The target is a bacterial ferredoxin: MPKLNFATSGKVLEVPENSNILRMSLRFDGELPNRCGGGVCGSCVCKIEEGTVDHIKVQERRKLGEEWLSKGYRLGCQAFINDEDVTISWNEEVTEEVKKRKLDHPKKKVTTTP

The starting binder is a nanobody, numbered sequentially along its chain: DVQLVESGGGLVQPGGSLRLSCAASGDISSFYAMGWYRQAPGKQRELVATIFDNGRLLYADSVKGRFTISRDNAKNTVYLQMNSLRPEDTAVYYCNAVDTSYGIRGYTYWGQGTLVTVSS

Here is the predicted structure of the unmutated complex.
């Protein structure tokens, strides 16, 4: 079973493949900050320090934007581990900046389809 | 039961260096990870550096290139070499160690902390 390392709290868990990062934190007291669980508030933002996680979700593109995604940040409520060990970290300053960030809204287009 | 004791903190001018030591009461070669954390007044504890059992290293972005974590298994000690210190590095520094041999949940040991003050 892969290990999920909540490096900021210093806690490490063996977890099933395809486990959600925030759900594991809540279940095993990983201490990842959180609020909404739905990819809107940004409280669960974390940096993927080691390992790989699944694909970036629409909610993450909206809340984190390219600014944070390009630096390796994900929302813990939206990210799932694969089959390898993952290490994540977080800090208060980044979390507060992400929480303040306005959602990126895709431009609405009136599409006239033939 | 493992005990961790930090030492090497003190007062230093900006641009200076300090070396922190974390002495363990037991064999450190079996831990999954050992690390350094810091907590400044009014702030949450944050990760500074981690050394894993496979030798990989992890650093917070704020300290990359300035701090170096290392271990000496024969002395059961982990070090943090801190160079180019800045006033924002002022904090109590804590050592920890994570043992994952007990099943799903790892067990984490914490030291008492050592104060680092960077001030002109």
């Amino acid at each position: 079973m892969p290990k999920l390392n909540f490096a900021t709290s210093g806690k490490v868990l063996e977890v099933p493949e395809n486990s959600n990062i925030l759900r594991m934190s809540l279940r095993f007291d990983g201490e990842l900050p959180n609020r909404c669980g739905g990819g809107v508030c940004g409280s669960c933002v974390c940096k993927i320090e080691e390992g790989t996680v699944d694909h970036i979700k629409v909610q993450e593109r909206r809340k984190l934007g390219e600014e944070w995604l390009s630096k390796g940040y994900r929302l813990g409520c939206q990210a799932f581990i694969n089959d390898e060990d993952v290490t994540i970290s977080w800090n208060e300053e980044v979390t507060e900046e992400v929480k303040k960030r306005k959602l990126d809204h895709p431009k609405k287009k009136v599409t006239t389809t033939p | 039961d493992v005990q961790l004791v930090e030492s090497g903190g003190g007062l230093v001018q900006p641009g200076g260096s300090l070396r922190l030591s974390c002495a363990a009461s037991g064999d450190i070669s079996s831990f999954y990870a050992m690390g350094w954390y810091r907590q400044a007044p009014g702030k949450q504890r944050e990760l500074v550096a981690t050394i894993f059992d496979n030798g990989r290293l992890l650093y917070a972005d704020s300290v990359k290139g300035r701090f170096t974590i290392s271990r000496d298994n024969a002395k059961n000690t982990v070090y943090l070499q801190m160079n180019s210190l800045r006033p924002e590095d002022t904090a109590v520094y804590y050592c920890n160690a994570v043992d994952t041999s007990y099943g799903i949940r790892g067990y984490t040991y914490w030291g008492q902390g050592t104060l680092v003050t960077v001030s002109s």

All the structures and changes in binding described here are computed, not measured.

Is a variant with Y32→S and R56→H predicted to bind more strongly than the starting design, our first template? The binder's Y32, in CDR1, rests against target K3 and V12, while R56, in CDR2, forms a salt bridge with target E50. No, it appears to bind far more weakly, with no reliable pose. Losing an aromatic surface and a charge pair together may be too much.

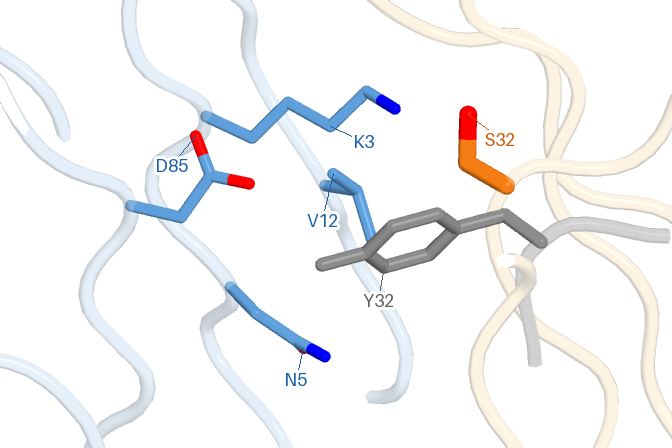
Y32→S near target K3, V12 and D85, with the old side chain in gray, the new one in orange and target residues in blue. Dashes in these pictures mark polar contacts in a single prediction; the text counts only contacts that most of the models share.

Are F52→H and T100→W an upgrade? F52, in CDR2, grazes target N5 and T87, and T100, in CDR3, sits against target K3 and V12. No, this step is a large predicted downgrade and leaves the binding mode uncertain. Tryptophan may be too big for the threonine's place, though the polar histidine could also contribute.

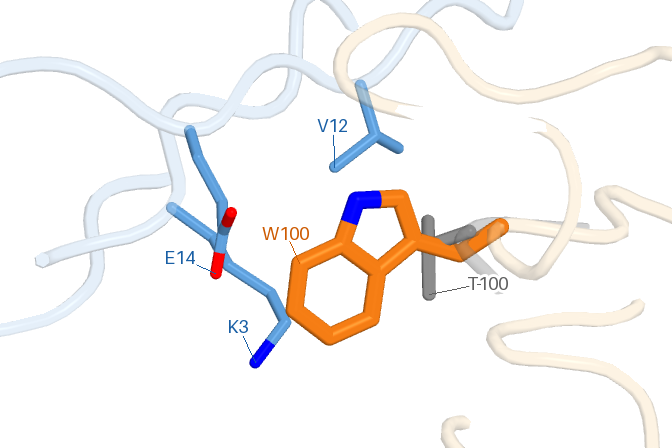
T100→W near target K3, V12 and E14.

What do Y32→V, V98→I and G103→A do to affinity? Y32 and CDR3's V98 both lean on target V12, and G103 brushes target E14. They lower predicted affinity sharply, and no convincing complex forms. The CDR3 mutations each add only a carbon, so the lost tyrosine ring is a plausible culprit, but this step cannot separate the three.

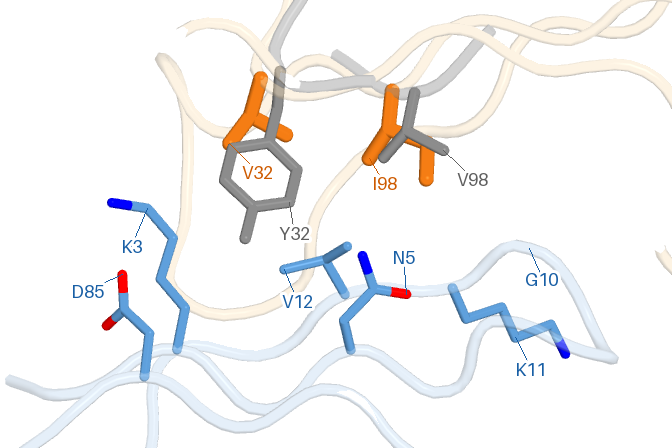
Y32→V and V98→I near target K3, G10, V12 and D85.

Should L58→K, V98→Q and I104→W strengthen binding? CDR2's L58 lies against target E49, V98 against target V12, and CDR3's I104 makes a backbone-to-backbone hydrogen bond with target E14. No, predicted binding is much weaker, without a dependable pose. Lysine might seem a natural partner for E49, but any benefit could be swamped by putting a polar glutamine against the hydrophobic V12.

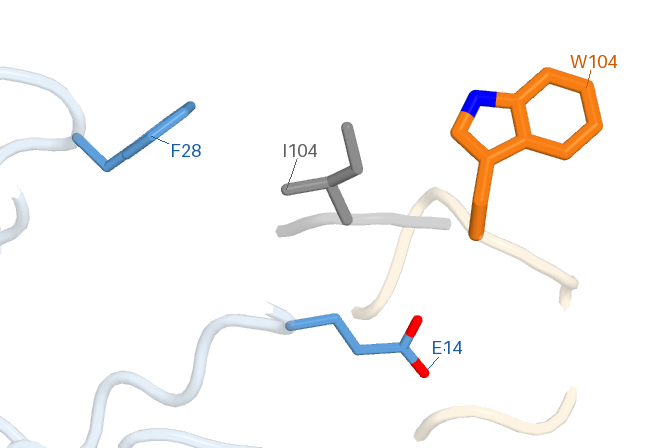
I104→W overlaid on the template's pose, near target E14 and F28.

Do F52→V and R105→H improve on the template? F52 has only its light touch on target N5 and T87, while R105, in CDR3, lies against target F28. No, the predicted downgrade is large, and the binder finds no settled position. Histidine may lack the reach that lets arginine's long chain cover a phenyl ring.

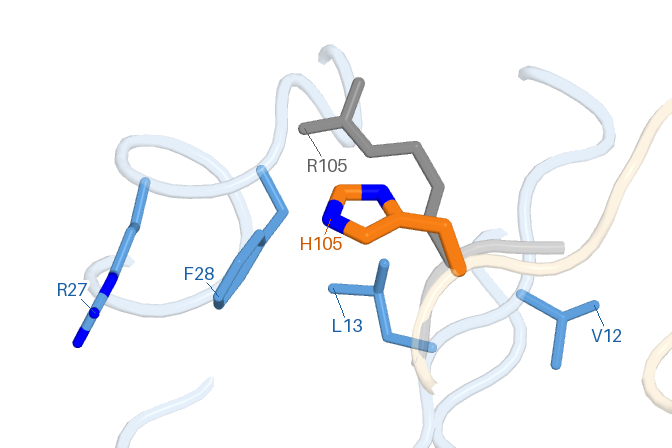
R105→H near target L13, R27 and F28.

How do R105→M and Y107→I change affinity? R105 contacts target F28, and Y107, also in CDR3, has no lasting contact with the target. They raise predicted affinity, and this variant becomes the template. M105 still rests on F28, and I107 stays off the target. Methionine keeps a long, flexible chain without the charge, which plausibly suits an aromatic partner, although I107 could help indirectly by shaping the loop.

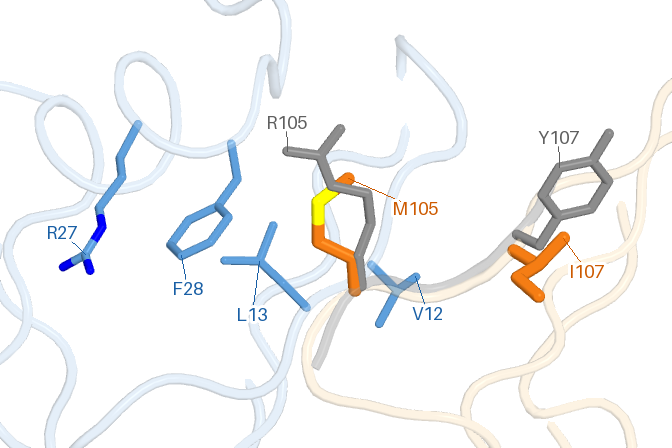
R105→M and Y107→I, with target V12, L13, R27 and F28.

Is binding expected to be stronger with Y32→Q and I104→P? Y32 covers target K3 and V12, and I104's backbone pairs with that of target E14. No, it appears far weaker, with no trustworthy pose. Proline has no amide hydrogen and restricts the backbone, so it may disrupt the pairing just as glutamine removes the ring at 32.

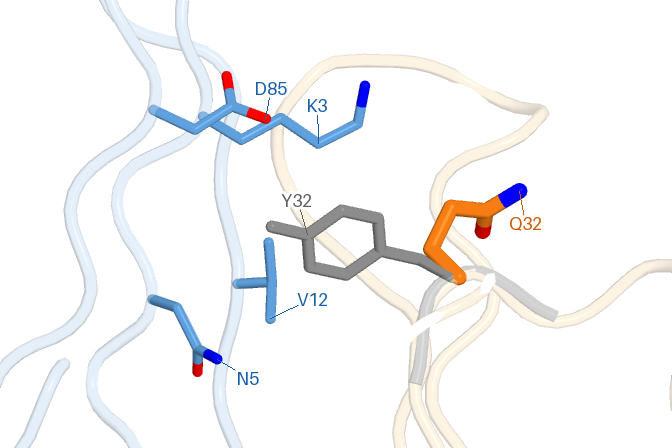
Y32→Q overlaid on the template's pose, near target K3, V12 and D85.

Would Y32→W, F52→W and V98→T be an upgrade? In this template F52 sits against target T87, while Y32 and V98 share target V12. No, they are a steep predicted downgrade, and the complex is poorly defined. Two larger rings may crowd the interface, and threonine, though shaped like valine, brings a hydroxyl to a nonpolar contact.

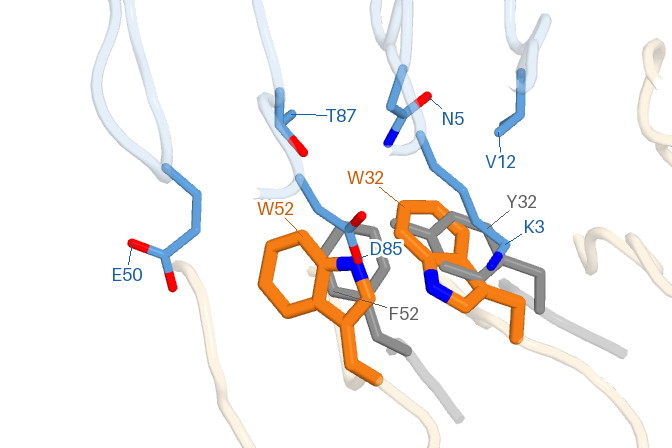
Y32→W and F52→W near target K3, V12, E50 and T87.

What happens to affinity with R56→T, L58→Y and T100→L? R56 lies along target E50 and pairs with its charge, L58 meets target E49, and T100 meets target K3 and V12. Predicted affinity falls a long way, and no clear pose emerges. Threonine cannot make the salt bridge, and the other two mutations add bulk where the fit may already be close.

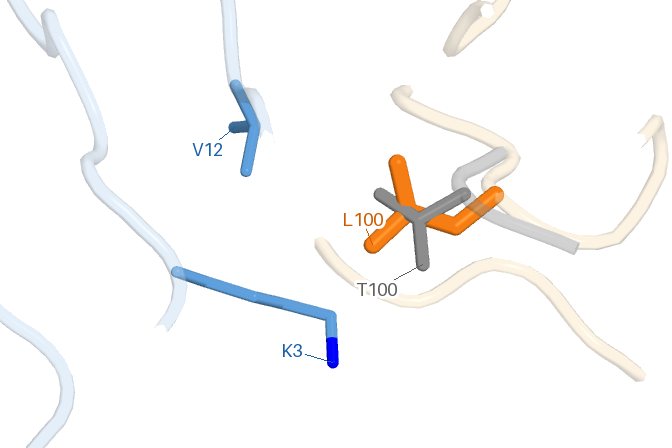
T100→L overlaid on the template's pose, near target K3 and V12.

Is a variant with S30→R, A33→V and T108→N predicted to bind more tightly? CDR1's S30 and A33 make no steady contact with the target, and CDR3's T108 hydrogen-bonds to the backbone of target G10. Yes, it appears to bind more tightly, and all three mutations join the template.

R30 stays clear of the target, V33 just reaches target V12, and N108 only skims G10. Elsewhere, I104 gains contact with target F28 and M105 with target L13, while the framework loses Y37's contact with target T8 and D61's salt bridge to target K47. The binder may be settling toward the hydrophobic patch under CDR3, but no single mutation can take the credit.

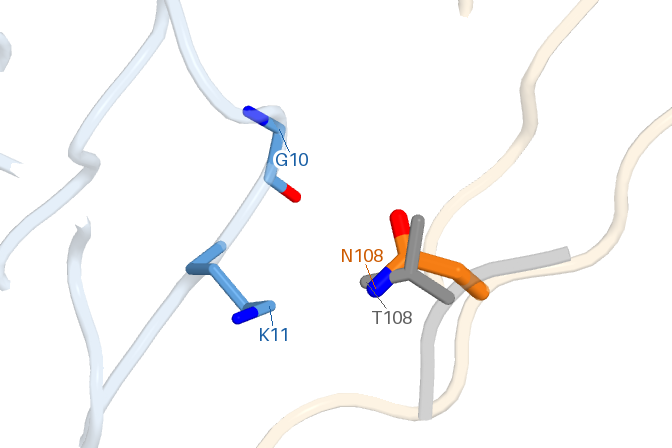
T108→N near target G10 and K11.

Are F52→V, V98→L and G106→Y a step up? F52 contacts target T87, V98 contacts target V12, and CDR3's G106 hydrogen-bonds to V12 backbone to backbone. No, they are a big step down in predicted binding, with no credible pose. Glycine lets two chains approach closely, so a tyrosine here could push them apart.

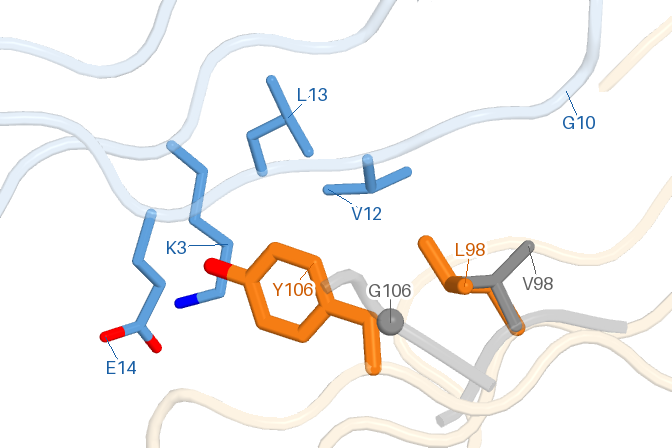
G106→Y and V98→L overlaid on the template's pose, near target G10, V12 and L13.

Where do L58→Y, I104→F and M105→K take affinity? L58 touches target E49, I104 now rests on target F28 as well as bonding to E14, and M105 spans target L13 and F28. Predicted affinity drops heavily, and the pose becomes unreliable. Lysine returns a charge to a greasy patch, but the starting design managed with arginine there, so the two new rings may matter too.

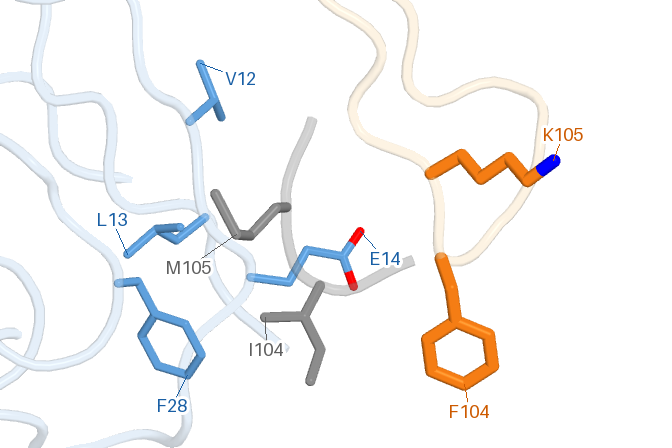
I104→F and M105→K overlaid on the template's pose, near target L13, E14 and F28.

Do Y32→R and L58→M make for stronger binding? Y32 lies on target K3 and V12, and L58 on target E49. No, predicted binding is far weaker, with no well-defined complex. Methionine is a fairly mild replacement for leucine, so suspicion falls on the arginine, which places a positive charge near the target's lysine.

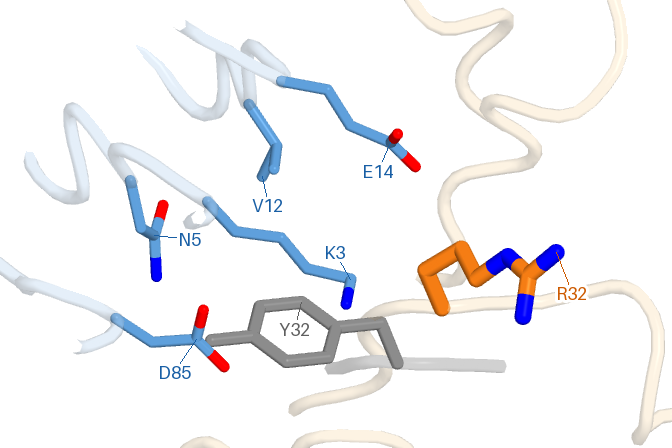
Y32→R near target K3, V12 and D85.

Is the pairing of V33→I and R56→L an upgrade? V33 has a glancing contact with target V12, and R56 holds its salt bridge with target E50. No, it is a major predicted downgrade, and the binder cannot be placed reliably. Leucine offers the glutamate neither a charge nor a hydrogen bond, though crowding by isoleucine is also possible.

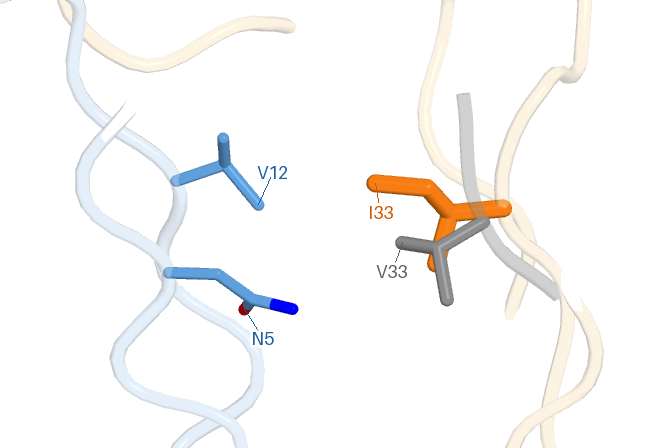
V33→I overlaid on the template's pose, near target N5 and V12.

What do F52→L and L57→P do to affinity? F52 sits against target T87, while L57, also in CDR2, makes no regular contact with the target. They raise predicted affinity, and both enter the template.

L52 lightly touches target N5, E50 and T87, and P57 stays off the target. Y32 now also reaches target D85, to which it hydrogen-bonds in the new template. The contacts at the mutated sites do not explain the gain. Proline may stiffen CDR2, or leucine may let the binder seat a little differently.

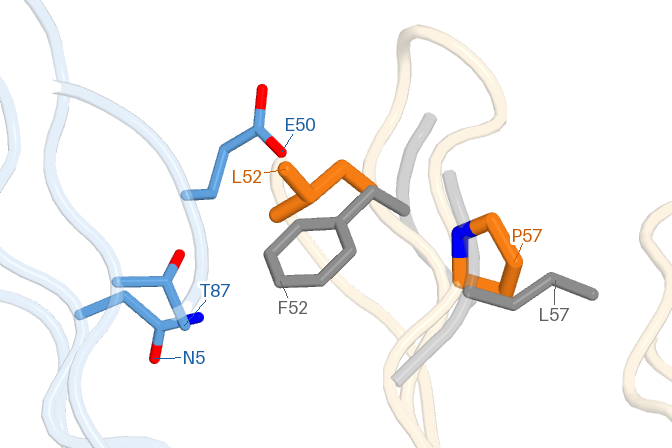
F52→L and L57→P, with target N5, E50 and T87.

Is the V98→I, T100→S variant predicted to hold the target more firmly? V98 and T100 both rest on target V12, and T100 also meets target K3. No, it appears to bind more weakly, though it keeps a defined pose.

I98 spreads over target G10, K11 and V12, and the binder's Y37 gains a hydrogen bond to the G10 backbone. However, S100 touches only K3, and Y32 loses its hydrogen bond to target D85. Threonine's methyl group probably helps cover V12, and isoleucine's wider contact does not appear to make up for these losses.

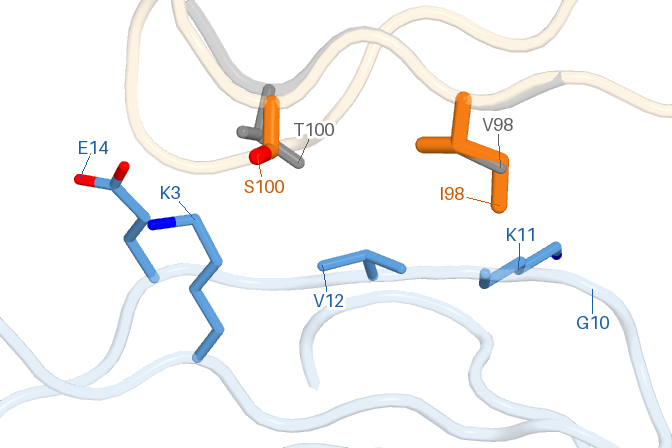
V98→I and T100→S near target K3, G10, K11 and V12.

Are V98→D and I104→L an improvement? V98 contacts target V12, and I104 combines its backbone bond to target E14 with side-chain contact on F28. No, they are a severe predicted downgrade, with no dependable pose. Burying aspartate against valine is probably costly, and leucine lacks the β-branching that favors an extended backbone.

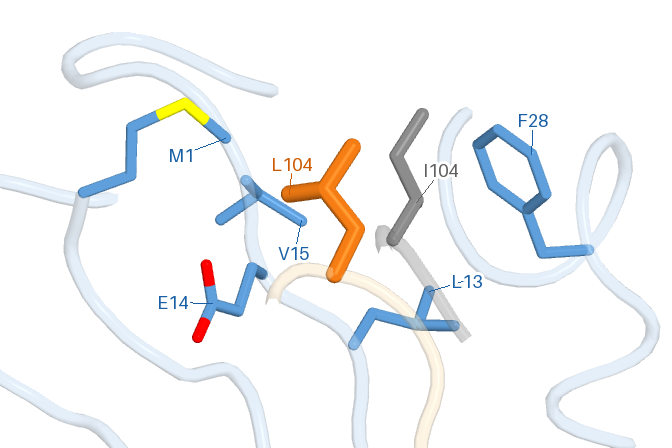
I104→L overlaid on the template's pose, near target L13, E14 and F28.

How does affinity respond to Y32→F, L52→D and G106→E? Y32 touches target K3, V12 and D85 and hydrogen-bonds to D85, L52 grazes target N5, E50 and T87, and G106 pairs with the backbone of target V12. Predicted affinity falls sharply, leaving no convincing complex. Phenylalanine cannot make the hydrogen bond, aspartate may repel E50, and glutamate may not fit in glycine's place.

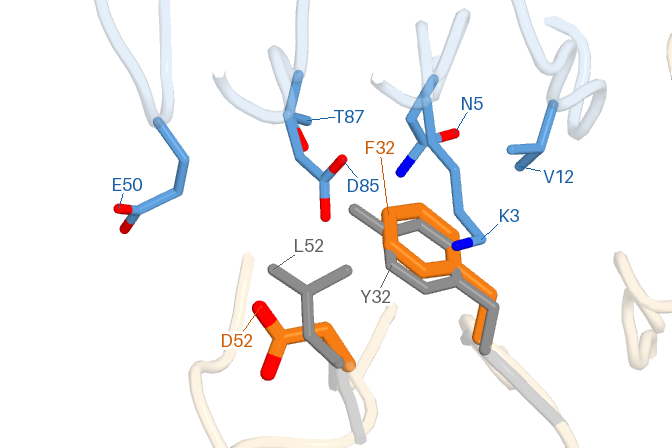
Y32→F and L52→D near target V12, E50, D85 and T87.

Should Y32→W with R56→H bind more strongly? Y32 supplies its ring and its hydrogen bond to target D85, and R56 its salt bridge to target E50. No, predicted binding is weaker, although the pose remains defined.

W32 covers target K3, N5, V12 and D85 without the hydrogen bond, and H56 makes a hydrogen bond to E50 in place of the salt bridge. Each seems a partial substitute. The same histidine fared far worse alongside S32, which hints that a ring at 32 matters, though the template has changed since then.

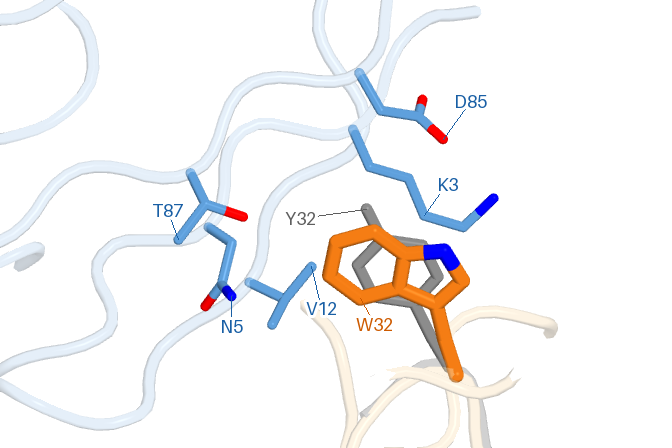
Y32→W near target K3, N5, V12 and D85.

The best design carries S30→R, A33→V, F52→L, L57→P, R105→M, Y107→I and T108→N. It is predicted to bind far better than the starting nanobody, with a confidently modelled interface: DVQLVESGGGLVQPGGSLRLSCAASGDISRFYVMGWYRQAPGKQRELVATILDNGRPLYADSVKGRFTISRDNAKNTVYLQMNSLRPEDTAVYYCNAVDTSYGIMGINYWGQGTLVTVSS

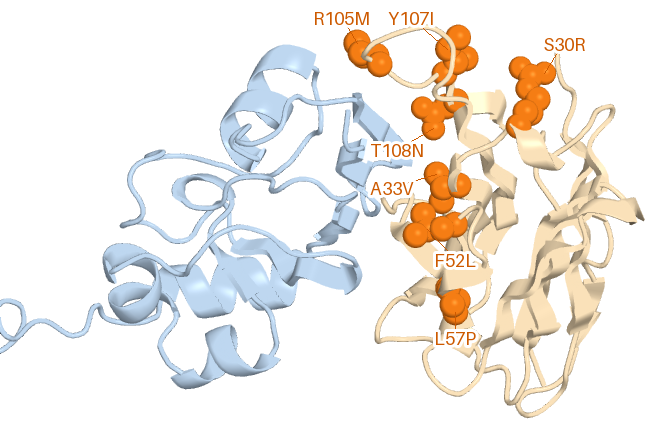
The final complex, with the target in pale blue, the binder in pale orange and side chains that differ from the start as orange spheres.

So what does this ferredoxin want from a binder? The predictions favor a CDR3 that runs along the target's strand, with backbone hydrogen bonds from I104 to target E14 and G106 to target V12. In the final model, N108 also bonds to the backbone of target G10. Around V12, they favor compact, β-branched V98 and T100, plus tyrosine at 32, whose ring covers target K3 and V12 while its hydroxyl can reach target D85. Target L13 and F28 suit nonpolar chains, with M105 on both and I104 on F28.

In CDR2, the predictions favor arginine at 56 for target E50, leucine at 58 against target E49, and leucine at 52 together with proline at 57. The framework contributes too, with the binder's Y37 bonding to the backbone of target A7 and its L47 resting on target A7 and T8.

They disfavor polar or charged residues at 98, extra bulk at 100 and 106, replacing Y32 or I104, and giving up the salt bridge at 56. Every step changed several residues at once, so these preferences are inferences from combinations. The predicted gains all came from steps that left Y32, R56, V98, T100, I104 and G106 in place and adjusted the residues around them.